Sequence variants of a minibinder against a bacterial histidine phosphatase family protein

Target sequence: MYRGFARTALRLTILTAALVSGLAAAAGLDGRELVKALRAGGYNIYFRHAQTDWSRGDDIRDESDIPSCDGSRVRQLSDEGRMTAAAIGSAIRELRIPVVRILASPYCRTMETARQMELGEVESTEDLMNLRSASFVGGRDAVIARARKLLASRPPAAGNAIYVAHGNVARHATPVYPGEAEGVVFHPDGRGGFDLVARITPPEWARLADGFAR

Starting binder sequence: MLVLRIPRDGPSRAELEAALRDVRVDPRVPLGRHRAVFLALARALLRAVPPGIVSRIRAIRLYRQRDELGRPAYQVRVTFRDGRVAFVTAESR

In silico complex, binder last:
Amino acid sequence: MYRGFARTALRLTILTAALVSGLAAAAGLDGRELVKALRAGGYNIYFRHAQTDWSRGDDIRDESDIPSCDGSRVRQLSDEGRMTAAAIGSAIRELRIPVVRILASPYCRTMETARQMELGEVESTEDLMNLRSASFVGGRDAVIARARKLLASRPPAAGNAIYVAHGNVARHATPVYPGEAEGVVFHPDGRGGFDLVARITPPEWARLADGFAR
Amino acid sequence: MLVLRIPRDGPSRAELEAALRDVRVDPRVPLGRHRAVFLALARALLRAVPPGIVSRIRAIRLYRQRDELGRPAYQVRVTFRDGRVAFVTAESR
Repeated sequence: MYRGFARTALRLTILTAALVSGLAAAAGLDGRELVKALRAGGYNIYFRHAQTDWSRGDDIRDESDIPSCDGSRVRQLSDEGRMTAAAIGSAIRELRIPVVRILASPYCRTMETARQMELGEVESTEDLMNLRSASFVGGRDAVIARARKLLASRPPAAGNAIYVAHGNVARHATPVYPGEAEGVVFHPDGRGGFDLVARITPPEWARLADGFAR
Repeated sequence: MLVLRIPRDGPSRAELEAALRDVRVDPRVPLGRHRAVFLALARALLRAVPPGIVSRIRAIRLYRQRDELGRPAYQVRVTFRDGRVAFVTAESR
């Protein structure tokens, strides 16, 4: 049950400093223009893994636990999460959005999210590691830097790259803190950075497909 | 979705209070008490930001998600009258 936070945490901490640091983000694309852009390729689409069963947390003691699909030890996708990932993949296929690279964090839930989309071969990468496990792979700053480098890289020719990872990586590597299954579209700027283009929630993928799949 | 729109010349006190009452909630989002959280965050944002910046704000939108421990987390998108956007994150401590 969600409790305590709404009652006790109307504390207003540090909003001013974060607002000042984030003032310069440019407006992106939506609707038909977004679909046309994605069809042309050249974008990096970052997904937070789909919905999970929050009744269990992560009990990770060493690096070998990270890919575990044992739901008693590591938080896994729910049935809703699997259905959502499949629906996103279906929408992307219906929209004829070319996908030429799929990388996922080594966690079972991120790999399974990517696989359920059914958009091609999924490769694991530590560059998108959950920051709570970053000590196994060079530390938080190293993971943040490697994630930013991926998002700043041009995808292979004639398509888009999909990255499936965690909320905390996006939270710290980009301006966006995505919800579960939310897709965030970035465009490399050619100068070692990237621009925010769009945030696409799971139901928005379906609406785009309904409107623009032809 | 919760969106607060701010008039061009800045709101009067009455207009701000009316706009806060007119915040629309997407009925498919299980927001429960999150309307009160949004209004508190918007009010705090408008009080904490310099008046010159407040006058440039056109709209405020709330995103709700869960952090890595399943606790509520919020991100506020601020849309400026020139079309620029900024994101502010509010998390439990």

All structures and binding changes described here were predicted computationally rather than measured.

1. With Y63R and E91N, the binder was predicted to bind far less tightly than the starting design, the first baseline. Binder Tyr63 had rested against target Arg199, and binder Glu91 had formed a salt bridge with target Arg171. The variant could not be placed reliably, but charge repulsion and loss of the bridge were both plausible causes.

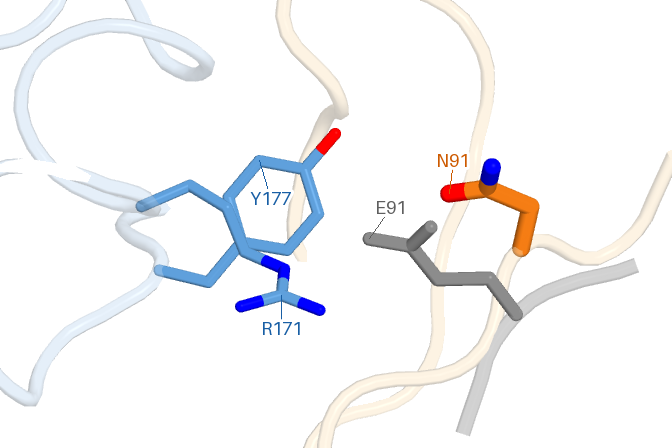
E91N overlaid on the earlier pose, with the old side chain gray, the new one orange, and target Arg171 and Tyr177 blue. Only one of the repeated predictions is pictured each time, with dashes for its possible hydrogen bonds; only those that persist from model to model count as bonds in the text.

2. In the V37F/Y63Q variant, the modelled interaction was greatly weakened, and no dependable pose emerged. Binder Val37, in helix 2, had made no steady target contact. A bulky phenylalanine there may have strained the fold, while Y63Q removed the ring that had lain against target Arg199.

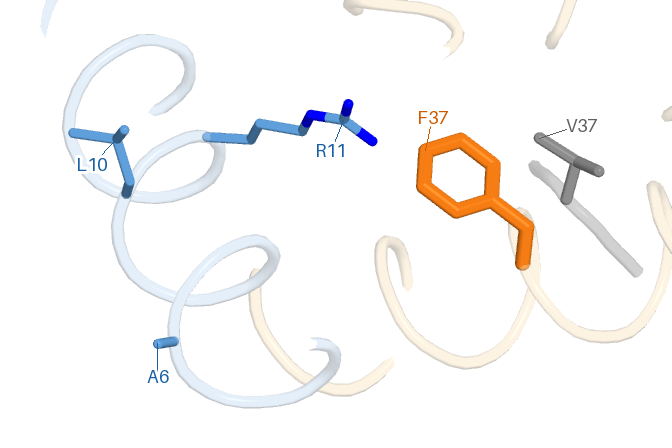
V37F, with target Ala6, Leu10 and Arg11.

3. The F80E/R93G variant was predicted to engage the target far less strongly than the baseline did, and its placement was uncertain. Binder Arg93 had touched target Arg11 despite their like charges. Binder Phe80 had no steady target contact, so any harm from a charge there probably arose within the fold.

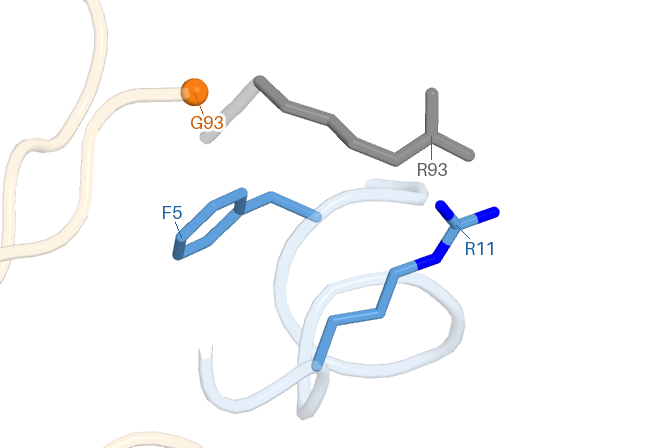
R93G overlaid on the earlier pose, with target Phe5 and Arg11.

4. With E68D and L69P, the binder was expected to bind less avidly. Binder Glu68, in a loop, had paired with target Arg48 and hydrogen-bonded to target Asn130, Gly167 and Asn168, whereas binder Leu69 had only grazed the target. No reliable pose showed whether the shorter acid or the rigid proline was responsible.

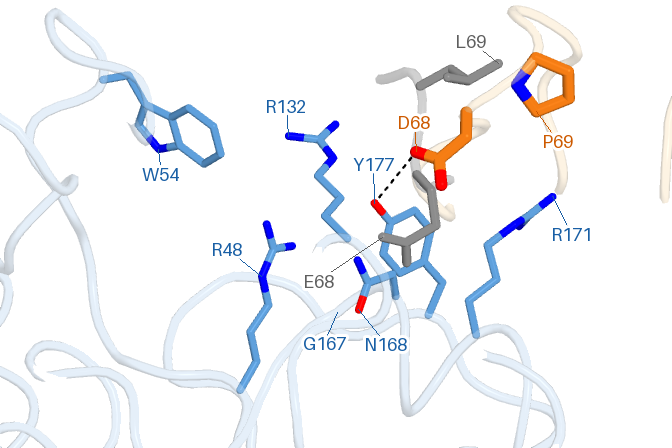
E68D and L69P, with target residues including Arg48, Trp54, Arg132 and Asn168.

5. With E68D and R77E, the binder appeared in the prediction to bind more tightly, and this variant became the baseline. In a shifted pose, binder Asp68 exchanged target Arg48 for salt bridges with target Arg75 and Arg132, although it lay near target Asp58. Binder Glu77, on strand 3, brushed target Arg199, where arginine had made no steady contact. Either acid may have suited these basic surroundings.

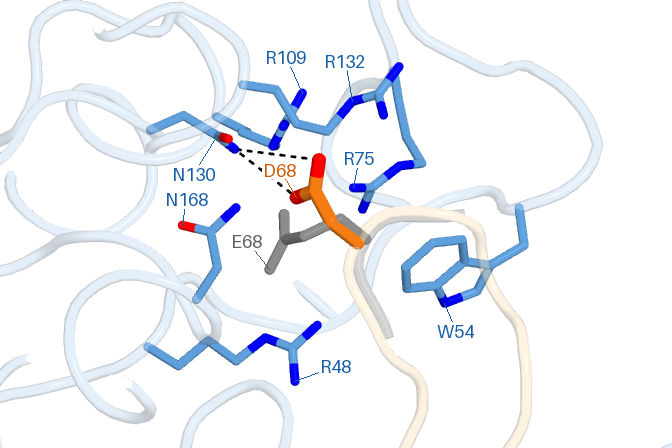
E68D, with target residues including Arg48, Arg75, Asn130 and Arg132.

6. In the R28K variant, the computed interaction was essentially preserved, and the baseline was kept. The mutation conserved a positive charge in a binder loop, and neither side chain made steady contact with the target.

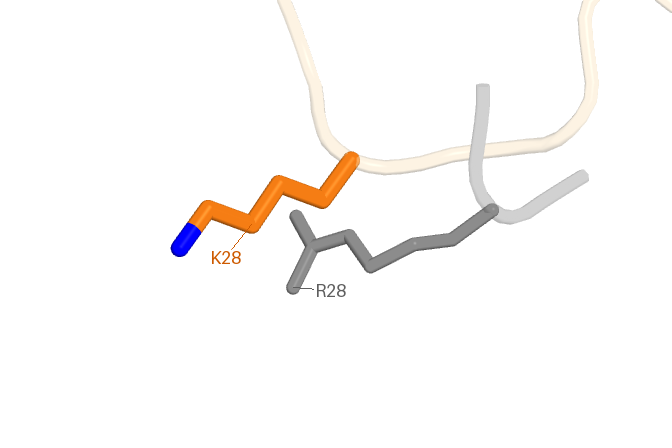
R28K, with the old binder overlaid on the new pose and no target residue close enough to draw.

7. The V78A/A90E variant was predicted to engage the target more strongly than the baseline did, and both mutations were carried forward. Binder Ala90 had grazed target Leu12, but neither new residue touched the target steadily. Binder Gln65 regained packing against target Tyr177, lost in variant 5, which suggested an indirect effect.

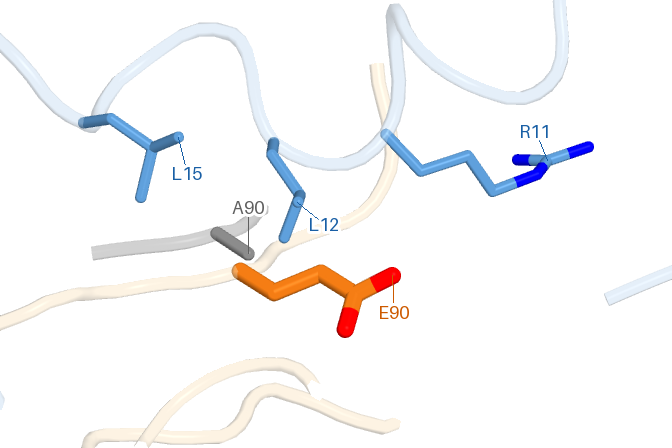
A90E, with target Arg11, Leu12 and Leu15.

8. With Q65Y and F87L, the binder was expected to bind far less avidly. Binder Tyr65 still lay against target Tyr177 but lacked glutamine's hydrogen bond to its backbone. Binder Leu87 retained target Pro175 but lost Leu196. The pose moved, and binder Asp68 parted from target Arg75. Any of these losses could have contributed.

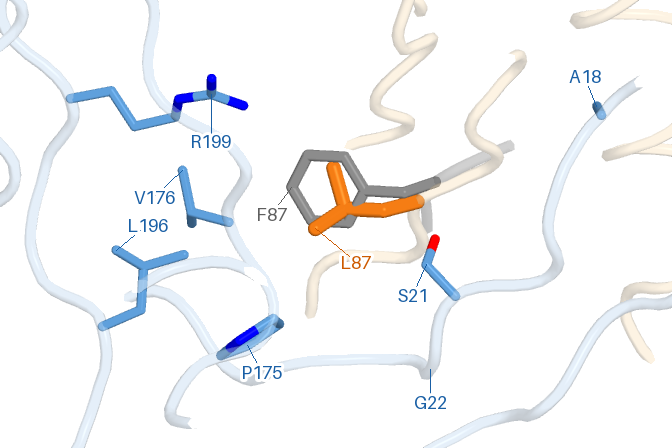
F87L, with target residues including Pro175, Val176 and Leu196.

9. With R66I and D68F, the binder appeared far less tightly bound in the prediction, which gave no trustworthy pose. Binder Arg66 had lain against target Trp54, and binder Asp68 had bridged target Arg75, Arg109 and Arg132 in the baseline. Phenylalanine could offer this arginine cluster no countercharge, a likely cost, although R66I may also have mattered.

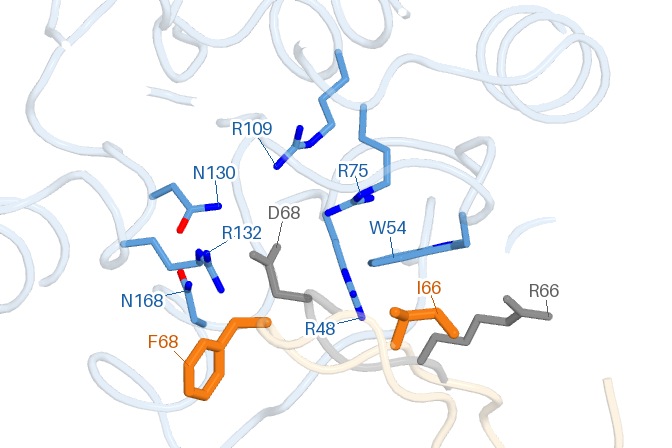
R66I and D68F, with target residues including Trp54, Arg75, Arg109 and Arg132.

10. In the E77D/V85M variant, the modelled interaction was roughly preserved, and neither mutation was retained. Two marginal contacts became firmer as the pose shifted: binder Asp77 formed a salt bridge with target Arg199, and binder Met85 packed against target Leu196, also pairing its backbone with target Leu15. Binder Gln65 lost its packing against target Tyr177, so gains and losses may have cancelled.

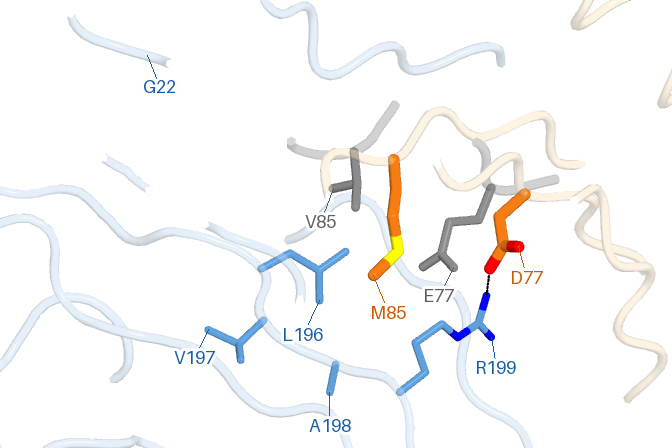
E77D and V85M, with target residues including Leu196 and Arg199.

11. The V49M/F80G variant was predicted to engage the target less strongly than the baseline did. Neither position touched the target steadily before or after. The pose moved, and the hydrogen bond from binder Gln65 passed from the backbone of target Tyr177 to that of Gly179. Glycine in place of a large hydrophobic residue may have loosened strand 3, though this was not tested alone.

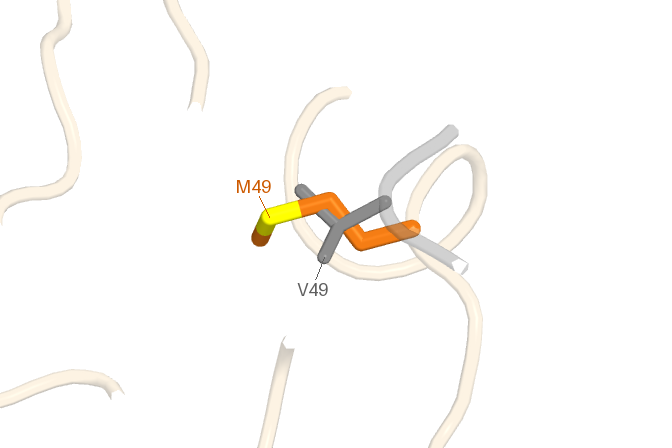
V49M, with the old binder overlaid on the new pose and no target residue within drawing range.

12. With V88A and E90V, the binder was expected to bind less avidly. Neither of these strand 4 positions had held a steady contact in the baseline. Binder Ala88 now grazed target Leu15, and binder Val90 packed against target Leu12. These added hydrophobic contacts did not explain the decline.

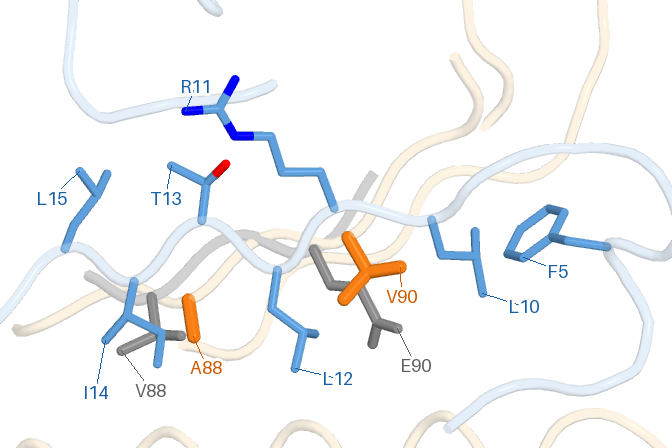
V88A and E90V, with target residues including Arg11, Leu12 and Leu15.

13. With R66V and R93L, the binder was modelled as binding far less tightly. Binder Val66 kept the backbone hydrogen bond to target Arg48 and the contact with target Trp54, and position 93 remained without a steady partner. However, binder Gln65 lost its packing against target Tyr177, and binder Asp68 its backbone bond to target Arg75. The branched valine may have displaced its neighbours.

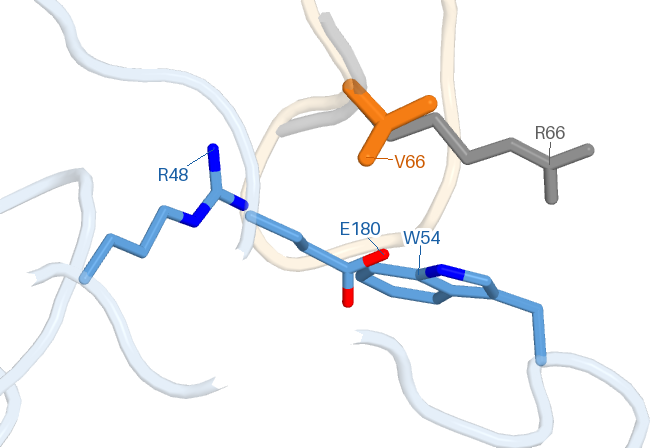
R66V, with target Arg48, Trp54 and Glu180.

14. In the D68E/F87V variant, the predicted interaction was greatly weakened. Binder Glu68 formed salt bridges with target Arg48 and Arg75, but lacked aspartate's bridges to Arg109 and Arg132. Binder Val87 only skimmed target Pro175 and no longer reached Leu196. The longer acid, the smaller hydrophobic residue or both apparently outweighed a new bridge between binder Glu77 and target Arg199.

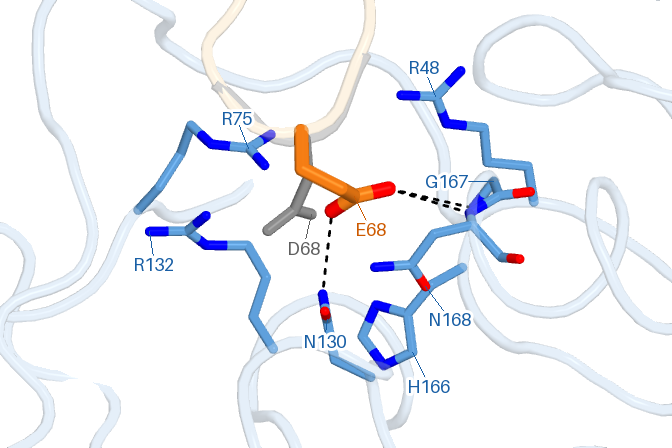
D68E, with target residues including Arg48, Arg75, Arg132 and Asn168.

15. The D68Y/E91L variant was computed to engage the target far less strongly than the baseline did, and it could not be positioned with confidence. Binder Asp68 had paired with the target's arginine cluster, and binder Glu91 with target Arg171. Removing both carboxylates probably left these two basic patches without a matching charge.

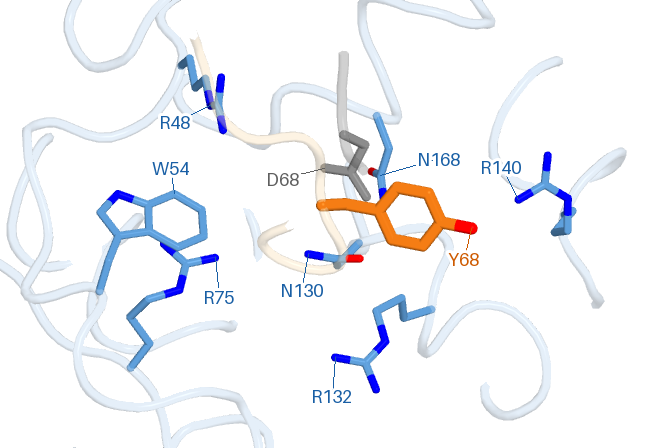
D68Y, with target residues including Arg75, Asn130 and Arg132.

16. With L41Y, the binder was expected to bind less avidly. Binder Leu41, in helix 2, had lacked steady target contact, whereas tyrosine reached target Phe5 and Leu10. The pose shifted, breaking the bridge from binder Glu91 to target Arg171 and costing binder Gln75 its packing against target Tyr177 and its hydrogen bond to target Arg199. The new contacts seemed to come at the expense of more valuable ones.

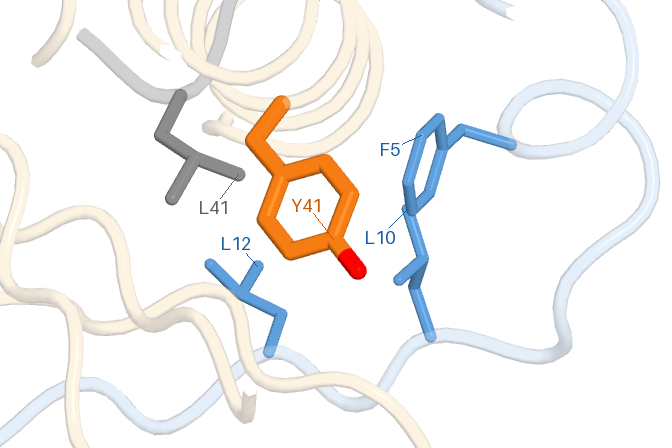
L41Y, with target Phe5, Leu10 and Leu12.

17. With E77D, the binder was predicted to bind far less tightly. Binder Asp77 formed a salt bridge with target Arg199, which glutamate had only brushed, so the contacts did not account for the result, although the pose did shift. Comparison with variant 10 suggested that V85M had compensated for the shorter acid there.

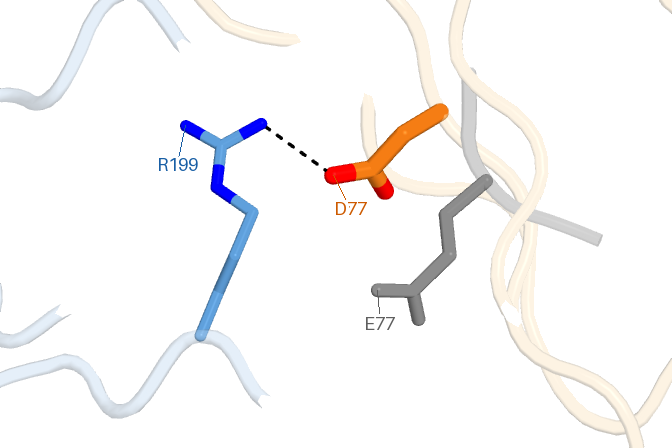
E77D, with target Arg199.

18. In the R64P variant, the modelled interaction was strengthened, and the mutation was kept. Neither residue at this strand 2 position touched the target steadily. In a shifted pose, binder Pro50 and Ile53 met target Leu19 and binder Glu77 paired with target Arg199, while binder Gln65 left target Pro178. Proline may have acted by constraining the backbone between binder Tyr63 and Gln65.

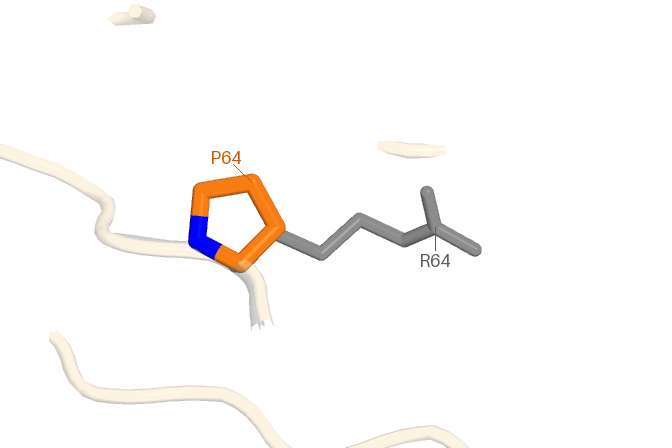
R64P, with no target residue near enough to be drawn.

Variant 18 was the best design overall, carrying R64P, E68D, R77E, V78A and A90E. It was predicted to bind far better than the starting design, with a confidently modelled interface.

Final binder sequence: MLVLRIPRDGPSRAELEAALRDVRVDPRVPLGRHRAVFLALARALLRAVPPGIVSRIRAIRLYPQRDDLGRPAYQVEATFRDGRVAFVTEESR

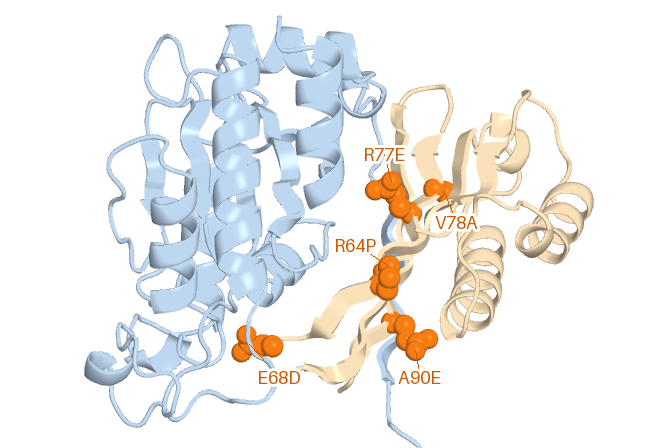
The final complex, with the target pale blue, the binder pale orange and side chains that differ from the start as orange spheres.

Overall, the predictions favored binder acids facing the target's arginines: Asp68 at Arg75, Arg109 and Arg132, Glu77 at Arg199, Glu90 at Arg11, and Glu91 at Arg171. The favored designs kept binder Gln65 and Gln75 as hydrogen-bond partners for the target backbone around Tyr177, and binder Arg66 against target Trp54. They also kept aromatic rings at binder positions 63 and 87, the first against target Arg199 and the second against target Pro175 and Leu196. In the final model, the binder backbone from Val85 to Arg93 paired with target Leu12 to Val20.

Because most mutations came in pairs, few of these preferences were isolated. The predictions disfavored variants that placed an aromatic residue at binder position 68, shortened Glu77 alone, shrank Phe87, or replaced Tyr63, Gln65, Arg66, Phe80 or Glu91. They also disfavored added bulk at position 41, which gained hydrophobic contacts while displacing polar ones.